Changing a minibinder against a fungal SCP domain

The surface covered by the binder in this study consisted of a short strand and the loops and helices around it, with both aromatic and polar side chains. It belonged to an SCP domain-containing protein from Agaricomycetes.

Target sequence: MKFQGILFYAFALASVAMAAPTQEQEQEVFAAASPNDYLGPHNTFRAKHGAKPLTWSNSLAASAQAWANRCQFKHSGTRGVGENLAAGTGSFTPADGIKSWTNEAPQYNPRNPVPSHFTQVVWKSTIQVGCAVASCNGIFDPKFGKANYYVCQYSPPGNVIGQFPANVQP

Starting minibinder, 81 residues: MSILFFILKAKKKDSEEEEVYEVLYDKKTKILYVINEEIRIAVELSDGEPNYKSIKDYLEDNAKSVLGEDYEILSFEEEEQ

Backbone model:
Amino acid sequence: MKFQGILFYAFALASVAMAAPTQEQEQEVFAAASPNDYLGPHNTFRAKHGAKPLTWSNSLAASAQAWANRCQFKHSGTRGVGENLAAGTGSFTPADGIKSWTNEAPQYNPRNPVPSHFTQVVWKSTIQVGCAVASCNGIFDPKFGKANYYVCQYSPPGNVIGQFPANVQP
Amino acid sequence: MSILFFILKAKKKDSEEEEVYEVLYDKKTKILYVINEEIRIAVELSDGEPNYKSIKDYLEDNAKSVLGEDYEILSFEEEEQ
């Protein structure tokens, strides 16, 4: 239904006879989930690992959104930031994405530290995070529907070789 | 072949009900997929593979991490594609 749901009524919809702005506004609100939906799970987990709470960065969030919108499940290559990615279908939430990262904690060995999503989440010298979500085709088999693709970017970046003992409390 | 495919059987520690997952790993992108009827989760794996005896052990441990501490792995067997 490529053209009709959209959307030839979209410029009629742009004429905005719409009570329907409510539904687009709901979708926009859903797509732009609140900073606290990401900060809460991060900062709850950071407290357990001796790290100060992160604060939100609108600049990192905008960068994360631009990357997420490309629907490519790979790192962005954005210089000077840390980055975590997660994707899932259905009701996969910001908290679910962050949990997929923090569930890595038991793998961490302080005698042989290896970078992970967990180590970025708890990285003590990281002070800011910005996250975004996009609804993506192409990450999973189409029979599962669209995926919620989460991108979080962190500043200063974590996972710096040689700095794990100072920045990661197991 | 760049994609490895496993069948993972697991259960919650306080349940007798077995759950079956498809686990796929793309060696090129380092993306691990854990999939059943209810969950479909994708994560990029770190460079931790050298710390394991085999890629199978590495992937099993990471699939367990995706499921979380509430789960016990019952089996993890590679399947041909």
């Amino acid at each position: 239904m490529k053209f009709q749901g959209i959307l030839f009524y979209a410029f009629a919809l742009a004429s905005v006879a719409m009570a329907a702005p409510t539904q687009e506004q709901e979708q926009e609100v859903f797509a732009a989930a609140s900073p606290n939906d990401y900060l809460g799970p991060h900062n709850t987990f950071r407290a357990k690992h001796g790290a100060k709470p992160l604060t939100w960065s609108n600049s990192l969030a905008a960068s994360a959104q631009a990357w997420a919108n490309r629907c490519q499940f790979k790192h962005s290559g954005t210089r000077g930031v840390g980055e975590n990615l997660a994707a899932g279908t259905g009701s996969f939430t910001p908290a679910d994405g962050i949990k997929s990262w923090t569930n890595e904690a038991p793998q961490y060995n302080p005698r042989n530290p290896v970078p992970s999503h967990f180590t970025q989440v708890v990285w003590k010298s990281t002070i800011q995070v910005g996250c975004a979500v996009a609804s993506c085709n192409g990450i999973f088999d189409p029979k599962f529907g669209k995926a919620n693709y989460y991108v979080c970017q962190y500043s200063p970046p974590g996972n710096v070789i040689g700095q794990f003992p100072a920045n990661v409390q197991p | 072949m760049s994609i490895l495919f496993f069948i993972l059987k697991a259960k919650k520690k306080d349940s007798e009900e077995e759950e079956v997952y498809e686990v796929l790993y793309d060696k090129k992108t380092k993306i691990l997929y854990v999939i059943n009827e209810e969950i479909r989760i994708a994560v990029e794996l770190s460079d931790g593979e050298p710390n394991y005896k085999s890629i199978k052990d590495y992937l099993e441990d990471n699939a367990k991490s995706v499921l979380g501490e509430d789960y016990e792995i019952l089996s993890f067997e590679e399947e041909e594609q």

All structures, and all verdicts on whether a change helped, hurt or preserved binding, were computed rather than measured. Each variant was made from the best design so far, called the parent sequence. Residues belong to the binder unless assigned to the target. The starting design had no reliably predicted position on the target.

I41→V presumably made the binder inferior to the parent sequence. The change removed a methyl group from strand 4, but neither design docked convincingly, so contacts could not explain the result.

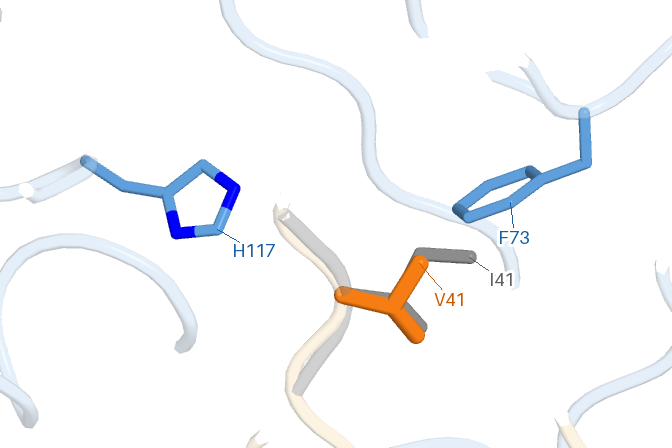
I41→V near target F73 and H117, with the old binder laid onto the new pose, the old side chain gray, the new one orange and target residues blue. These views use one predicted model apiece and draw its polar contacts as dashes; the text goes by what most predictions agree on, which may be fewer bonds.

With I35→V/I41→K/S46→A, the modelled complex seemed more loosely bound. These changes, in strand 3, strand 4 and the following loop, left the placement unresolved, and none could be blamed individually.

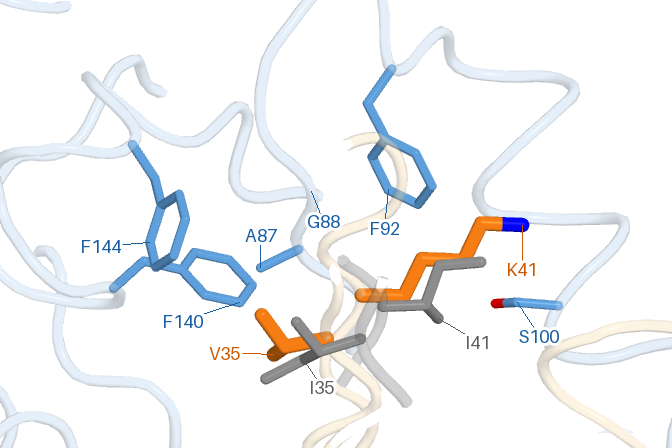
I41→K and I35→V near target F92, F140 and F144.

When E49→Y was made, binding was likely to be far better, and this variant became the parent sequence. The binder now had a defined position, yet the new loop tyrosine made no lasting contact with the target. Removing a negative charge or reshaping the loop may have helped indirectly.

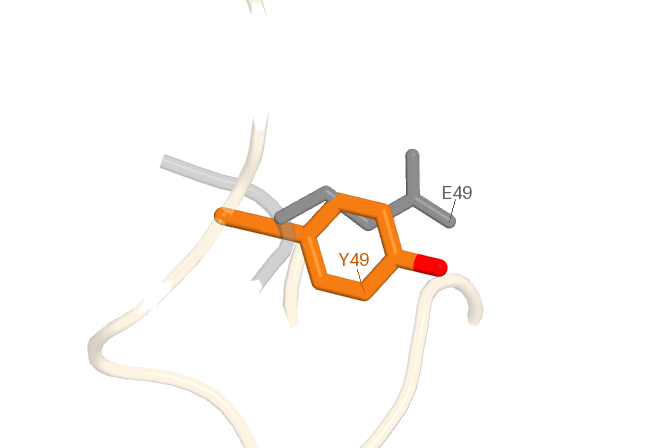
E49→Y, with no target residue close enough to draw.

Given I31→L/I41→K/N51→T, the variant was expected to fall far short of the parent sequence. Strand residues I31 and I41 had rested against target F73 and F92, respectively, while loop residue N51 had hydrogen-bonded to target N112. With nonpolar and polar contacts altered together, the binder lost its defined position.

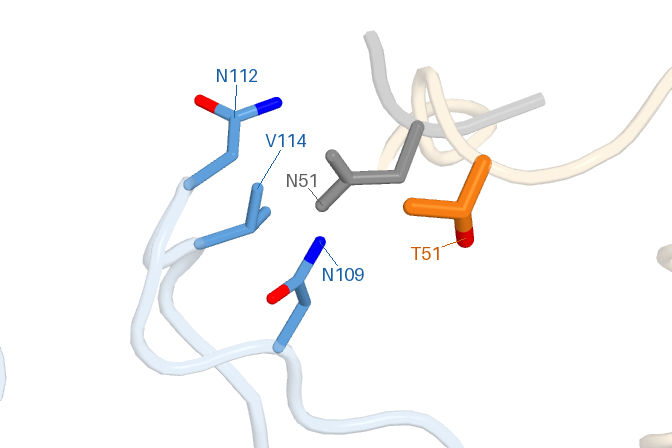
N51→T near target N109, N112 and V114.

Carrying I39→L/I41→W/V43→F, the binder was predicted to bind far worse. Loop position 39 had no stable contact before or after. On strand 4, W41 reached beyond target F92 to D96 and S100, and F43 also pressed on target S100. However, the binder shifted, losing hydrogen bonds from R40 to target T89 and from N51 to the backbone of target N112. The added bulk may have displaced it.

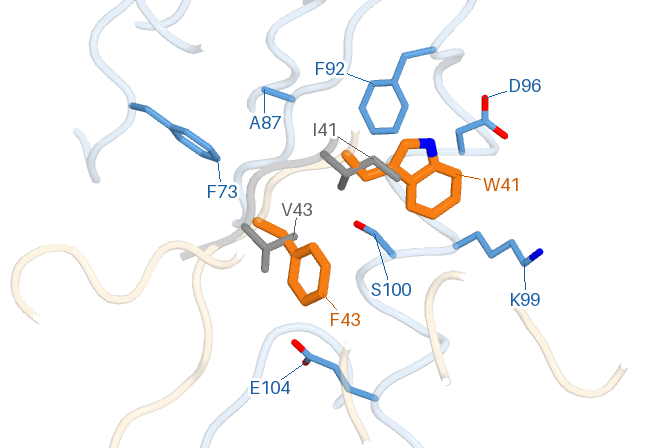
I41→W and V43→F near target F73, F92, D96 and S100.

I41→V, now in the presence of Y49, presumably left the binder inferior to the parent sequence. Valine still touched target F92, but the binder moved, so keeping the same partner did not guarantee the same fit.

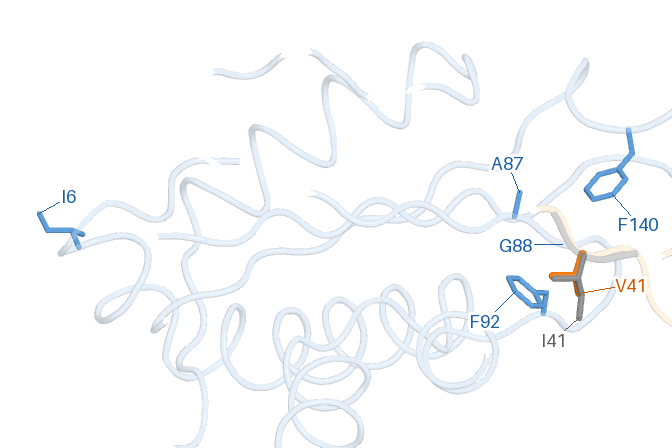
I41→V near target A87, G88 and F92.

With I31→V/R40→M/E44→N, the modelled complex seemed much more loosely bound and had no dependable arrangement. I31 had touched target F73. On strand 4, R40 had hydrogen-bonded to target T89 and E44 to target H75. Methionine lacks arginine's polar tip, and asparagine is shorter than glutamate, so several contacts may have suffered at once.

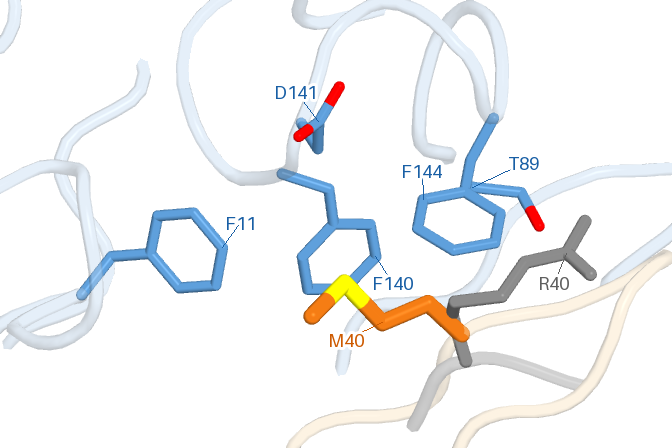
R40→M near target T89, F140, D141 and F144.

When F6→Y/R40→Q/E60→K was made, binding was likely to be better, and all three changes entered the parent sequence. Position 6 in strand 1 and position 60 in the helix made no lasting target contact. Q40 did what arginine had done, hydrogen-bonding to target T89 through backbone and side chain and lying against target F140 and F144. The contacts thus left the gain unexplained.

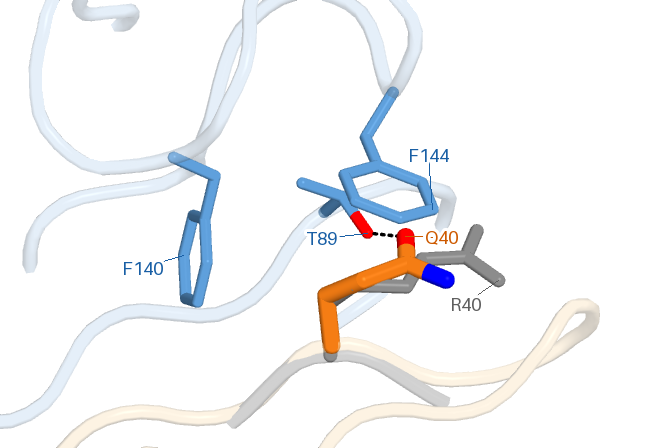
R40→Q beside target T89, F140 and F144.

Given Q40→M/A42→D/E44→A, the variant was expected to bind far less well, and it could no longer be placed reliably. The side chains that had bonded to target T89 and H75 were gone. A42 had also paired its backbone with target A87 while nestling against target F73 and F140, probably a costly place for aspartate's charge.

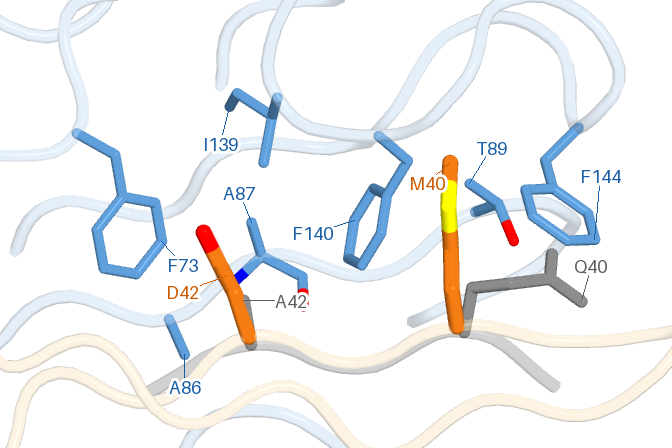
Q40→M and A42→D near target F73, A87, T89 and F140, with the variant laid onto the earlier design's pose.

Carrying Q40→E alone, the binder was predicted to bind far worse. Its backbone still bonded to target T89, and glutamate still touched target F140 and F144, but the side chain no longer bonded to or rested on that threonine. Unlike glutamine and arginine, glutamate has no side-chain hydrogen-bond donor, which may explain the loss.

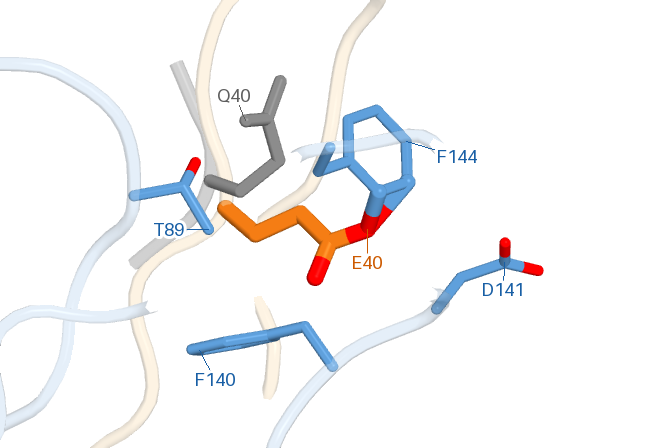
Q40→E near target T89, F140, D141 and F144.

I41→V, made in the parent sequence containing Q40, presumably left binding on par, and isoleucine was retained. Both side chains touched target F92. The cost of this small trim apparently depended on the rest of the sequence.

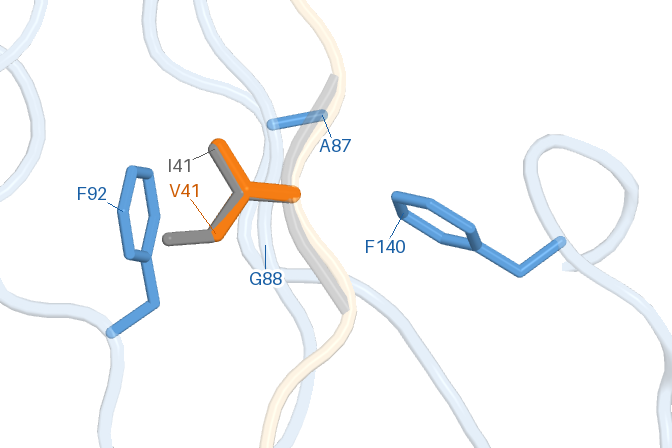
I41→V beside target G88, F92 and F140.

With Q40→H/N62→V/E69→K, the modelled complex seemed far looser, with no settled arrangement. Valine could not reproduce the hydrogen bond from helix residue N62 to target Q107, and histidine's rigid ring may have fitted poorly among target T89, F140 and F144. Loop residue E69 had made no stable contact.

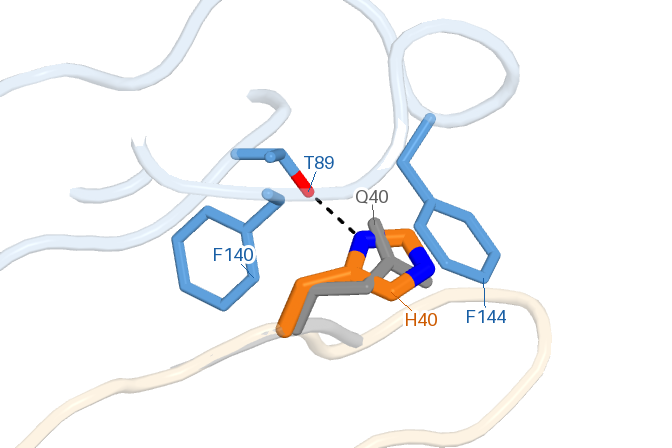
Q40→H beside target T89, F140 and F144.

When Q40→R was made, binding was likely to be poorer. This reversal isolated position 40 and suggested that glutamine had contributed to the earlier gain. The contacts were unchanged and offered no reason, although a neutral amide may suit the neighbourhood of target F140 and F144 better than either charge.

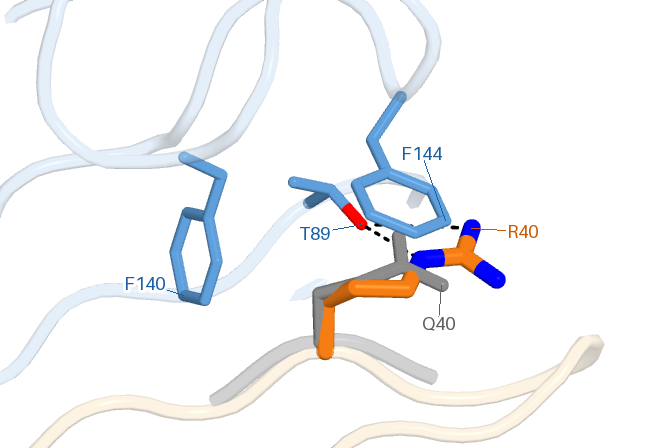
Q40→R beside target T89, F140 and F144.

Given N51→K, the variant was expected to fall well short of the parent sequence. Asparagine had lain against target N109 and N112, hydrogen-bonding to their side chains and to the latter's backbone. Lysine kept none of this, and neighbouring Y52 lost its bond to target Q107. A compact amide that both donates and accepts hydrogen bonds probably suited this polar loop.

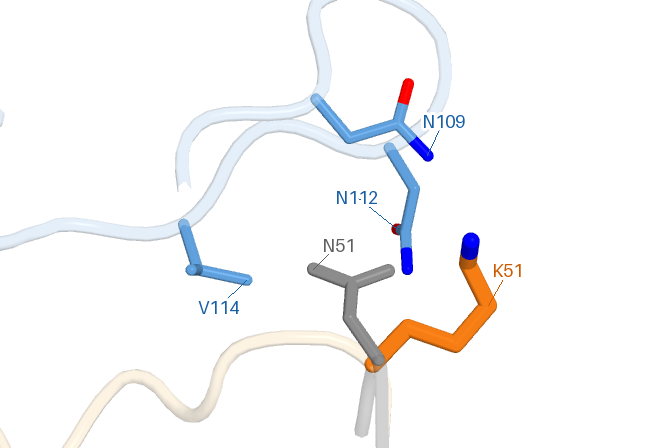
N51→K near target N109, N112 and V114.

Carrying N62→S, the binder was predicted to bind better, and it became the parent sequence. Serine preserved the hydrogen bond to target Q107. Its shorter side chain may have let the helix sit more comfortably, though the contacts showed no difference.

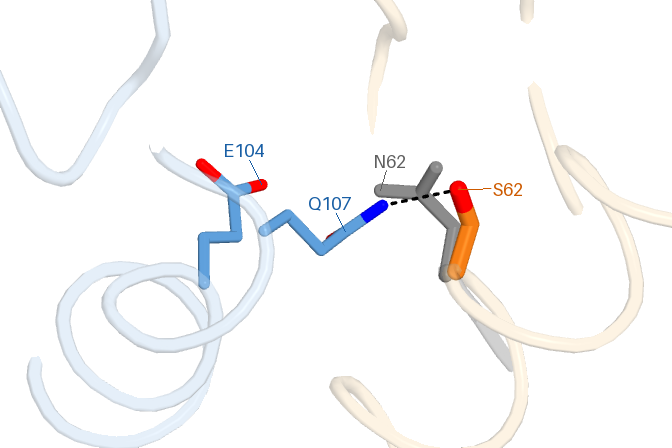
N62→S near target E104 and Q107.

I35→K presumably made the binder far inferior to the parent sequence. From strand 3, isoleucine had leaned against target F140 and F144, whereas lysine found no stable partner. A new hydrogen bond from the Q40 backbone to target T89 apparently could not repay the loss of nonpolar cover for those rings.

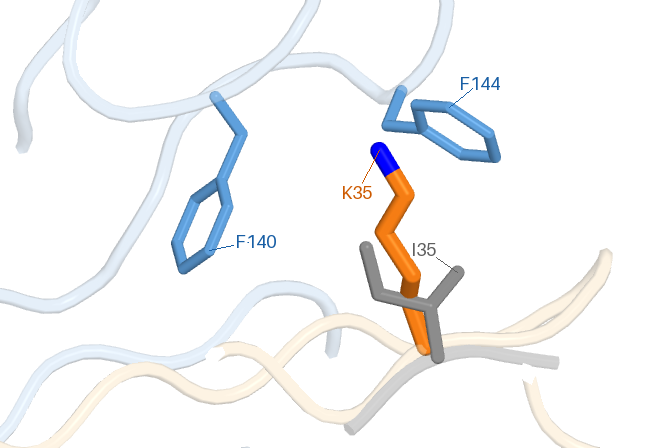
I35→K beside target F140 and F144.

With S46→Q/N51→W/S65→N, the modelled complex seemed much more loosely bound. Q46 touched target P115 but lacked serine's bond to its backbone. W51 lay against target N112 and V114 without asparagine's hydrogen bonds, and P50 lost contact with target V114. In the helix, N65 gave up a bond to the backbone of target N103 and contact with target E104. Larger side chains probably fitted these polar sites poorly, though no single change was isolated.

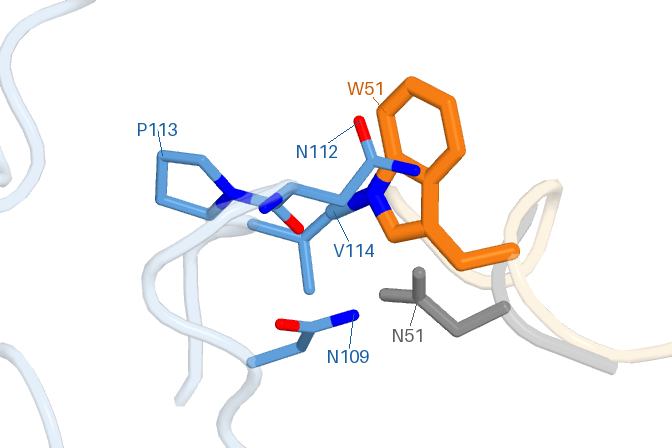
N51→W near target N109, N112, P113 and V114.

When I41→Y was made, binding was likely to be poorer. Tyrosine met target F92 just as isoleucine had, so the ring brought no new partner, and the contacts did not explain the decline.

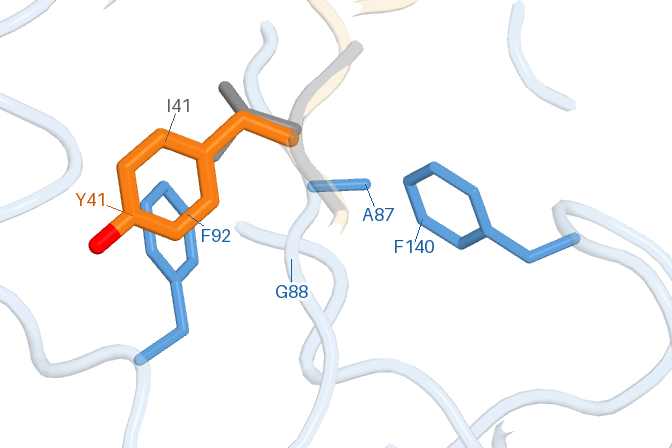
I41→Y near target A87, G88, F92 and F140.

The best design overall carried F6→Y/R40→Q/E49→Y/E60→K/N62→S. It had a confidently modelled interface and was predicted to bind far better than the start.

Final sequence: MSILFYILKAKKKDSEEEEVYEVLYDKKTKILYVINEEIQIAVELSDGYPNYKSIKDYLKDSAKSVLGEDYEILSFEEEEQ

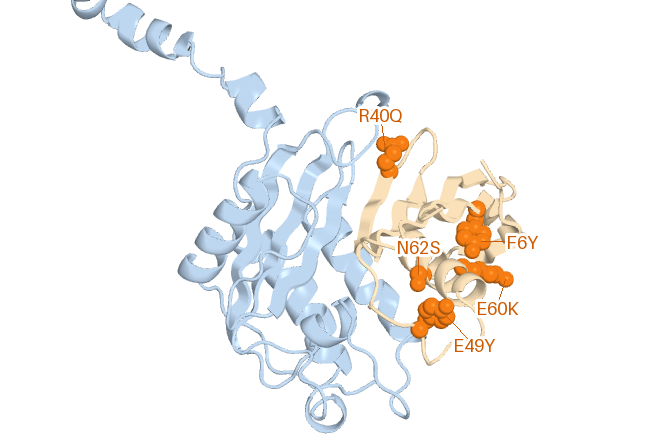
The final complex, with the target pale blue, the binder pale orange and side chains that differ from the start as orange spheres.

The predictions favored a binder whose strand 4 paired with the target backbone, Q40 with target T89 and A42 with target A87, while E44 bonded to target H75. Around this pairing, I31, Y33, I35 and the small A42 covered the patch formed by target F73, F140 and F144. Neutral glutamine was preferred at position 40. Isoleucine was the safest choice at 41, against target F92, with valine matching it in only one background.

On the target's polar side, the predictions favored compact hydrogen-bonding residues: asparagine at 51 for target N109 and N112, and serine at 62 for target Q107. S46 and S65 fitted this pattern but were never changed alone. Tyrosine was strongly preferred to glutamate at 49 despite making no lasting contact. The changes to avoid were lysine at 35 or 51, a charge at 40 (especially a negative one), and large aromatic side chains at 41.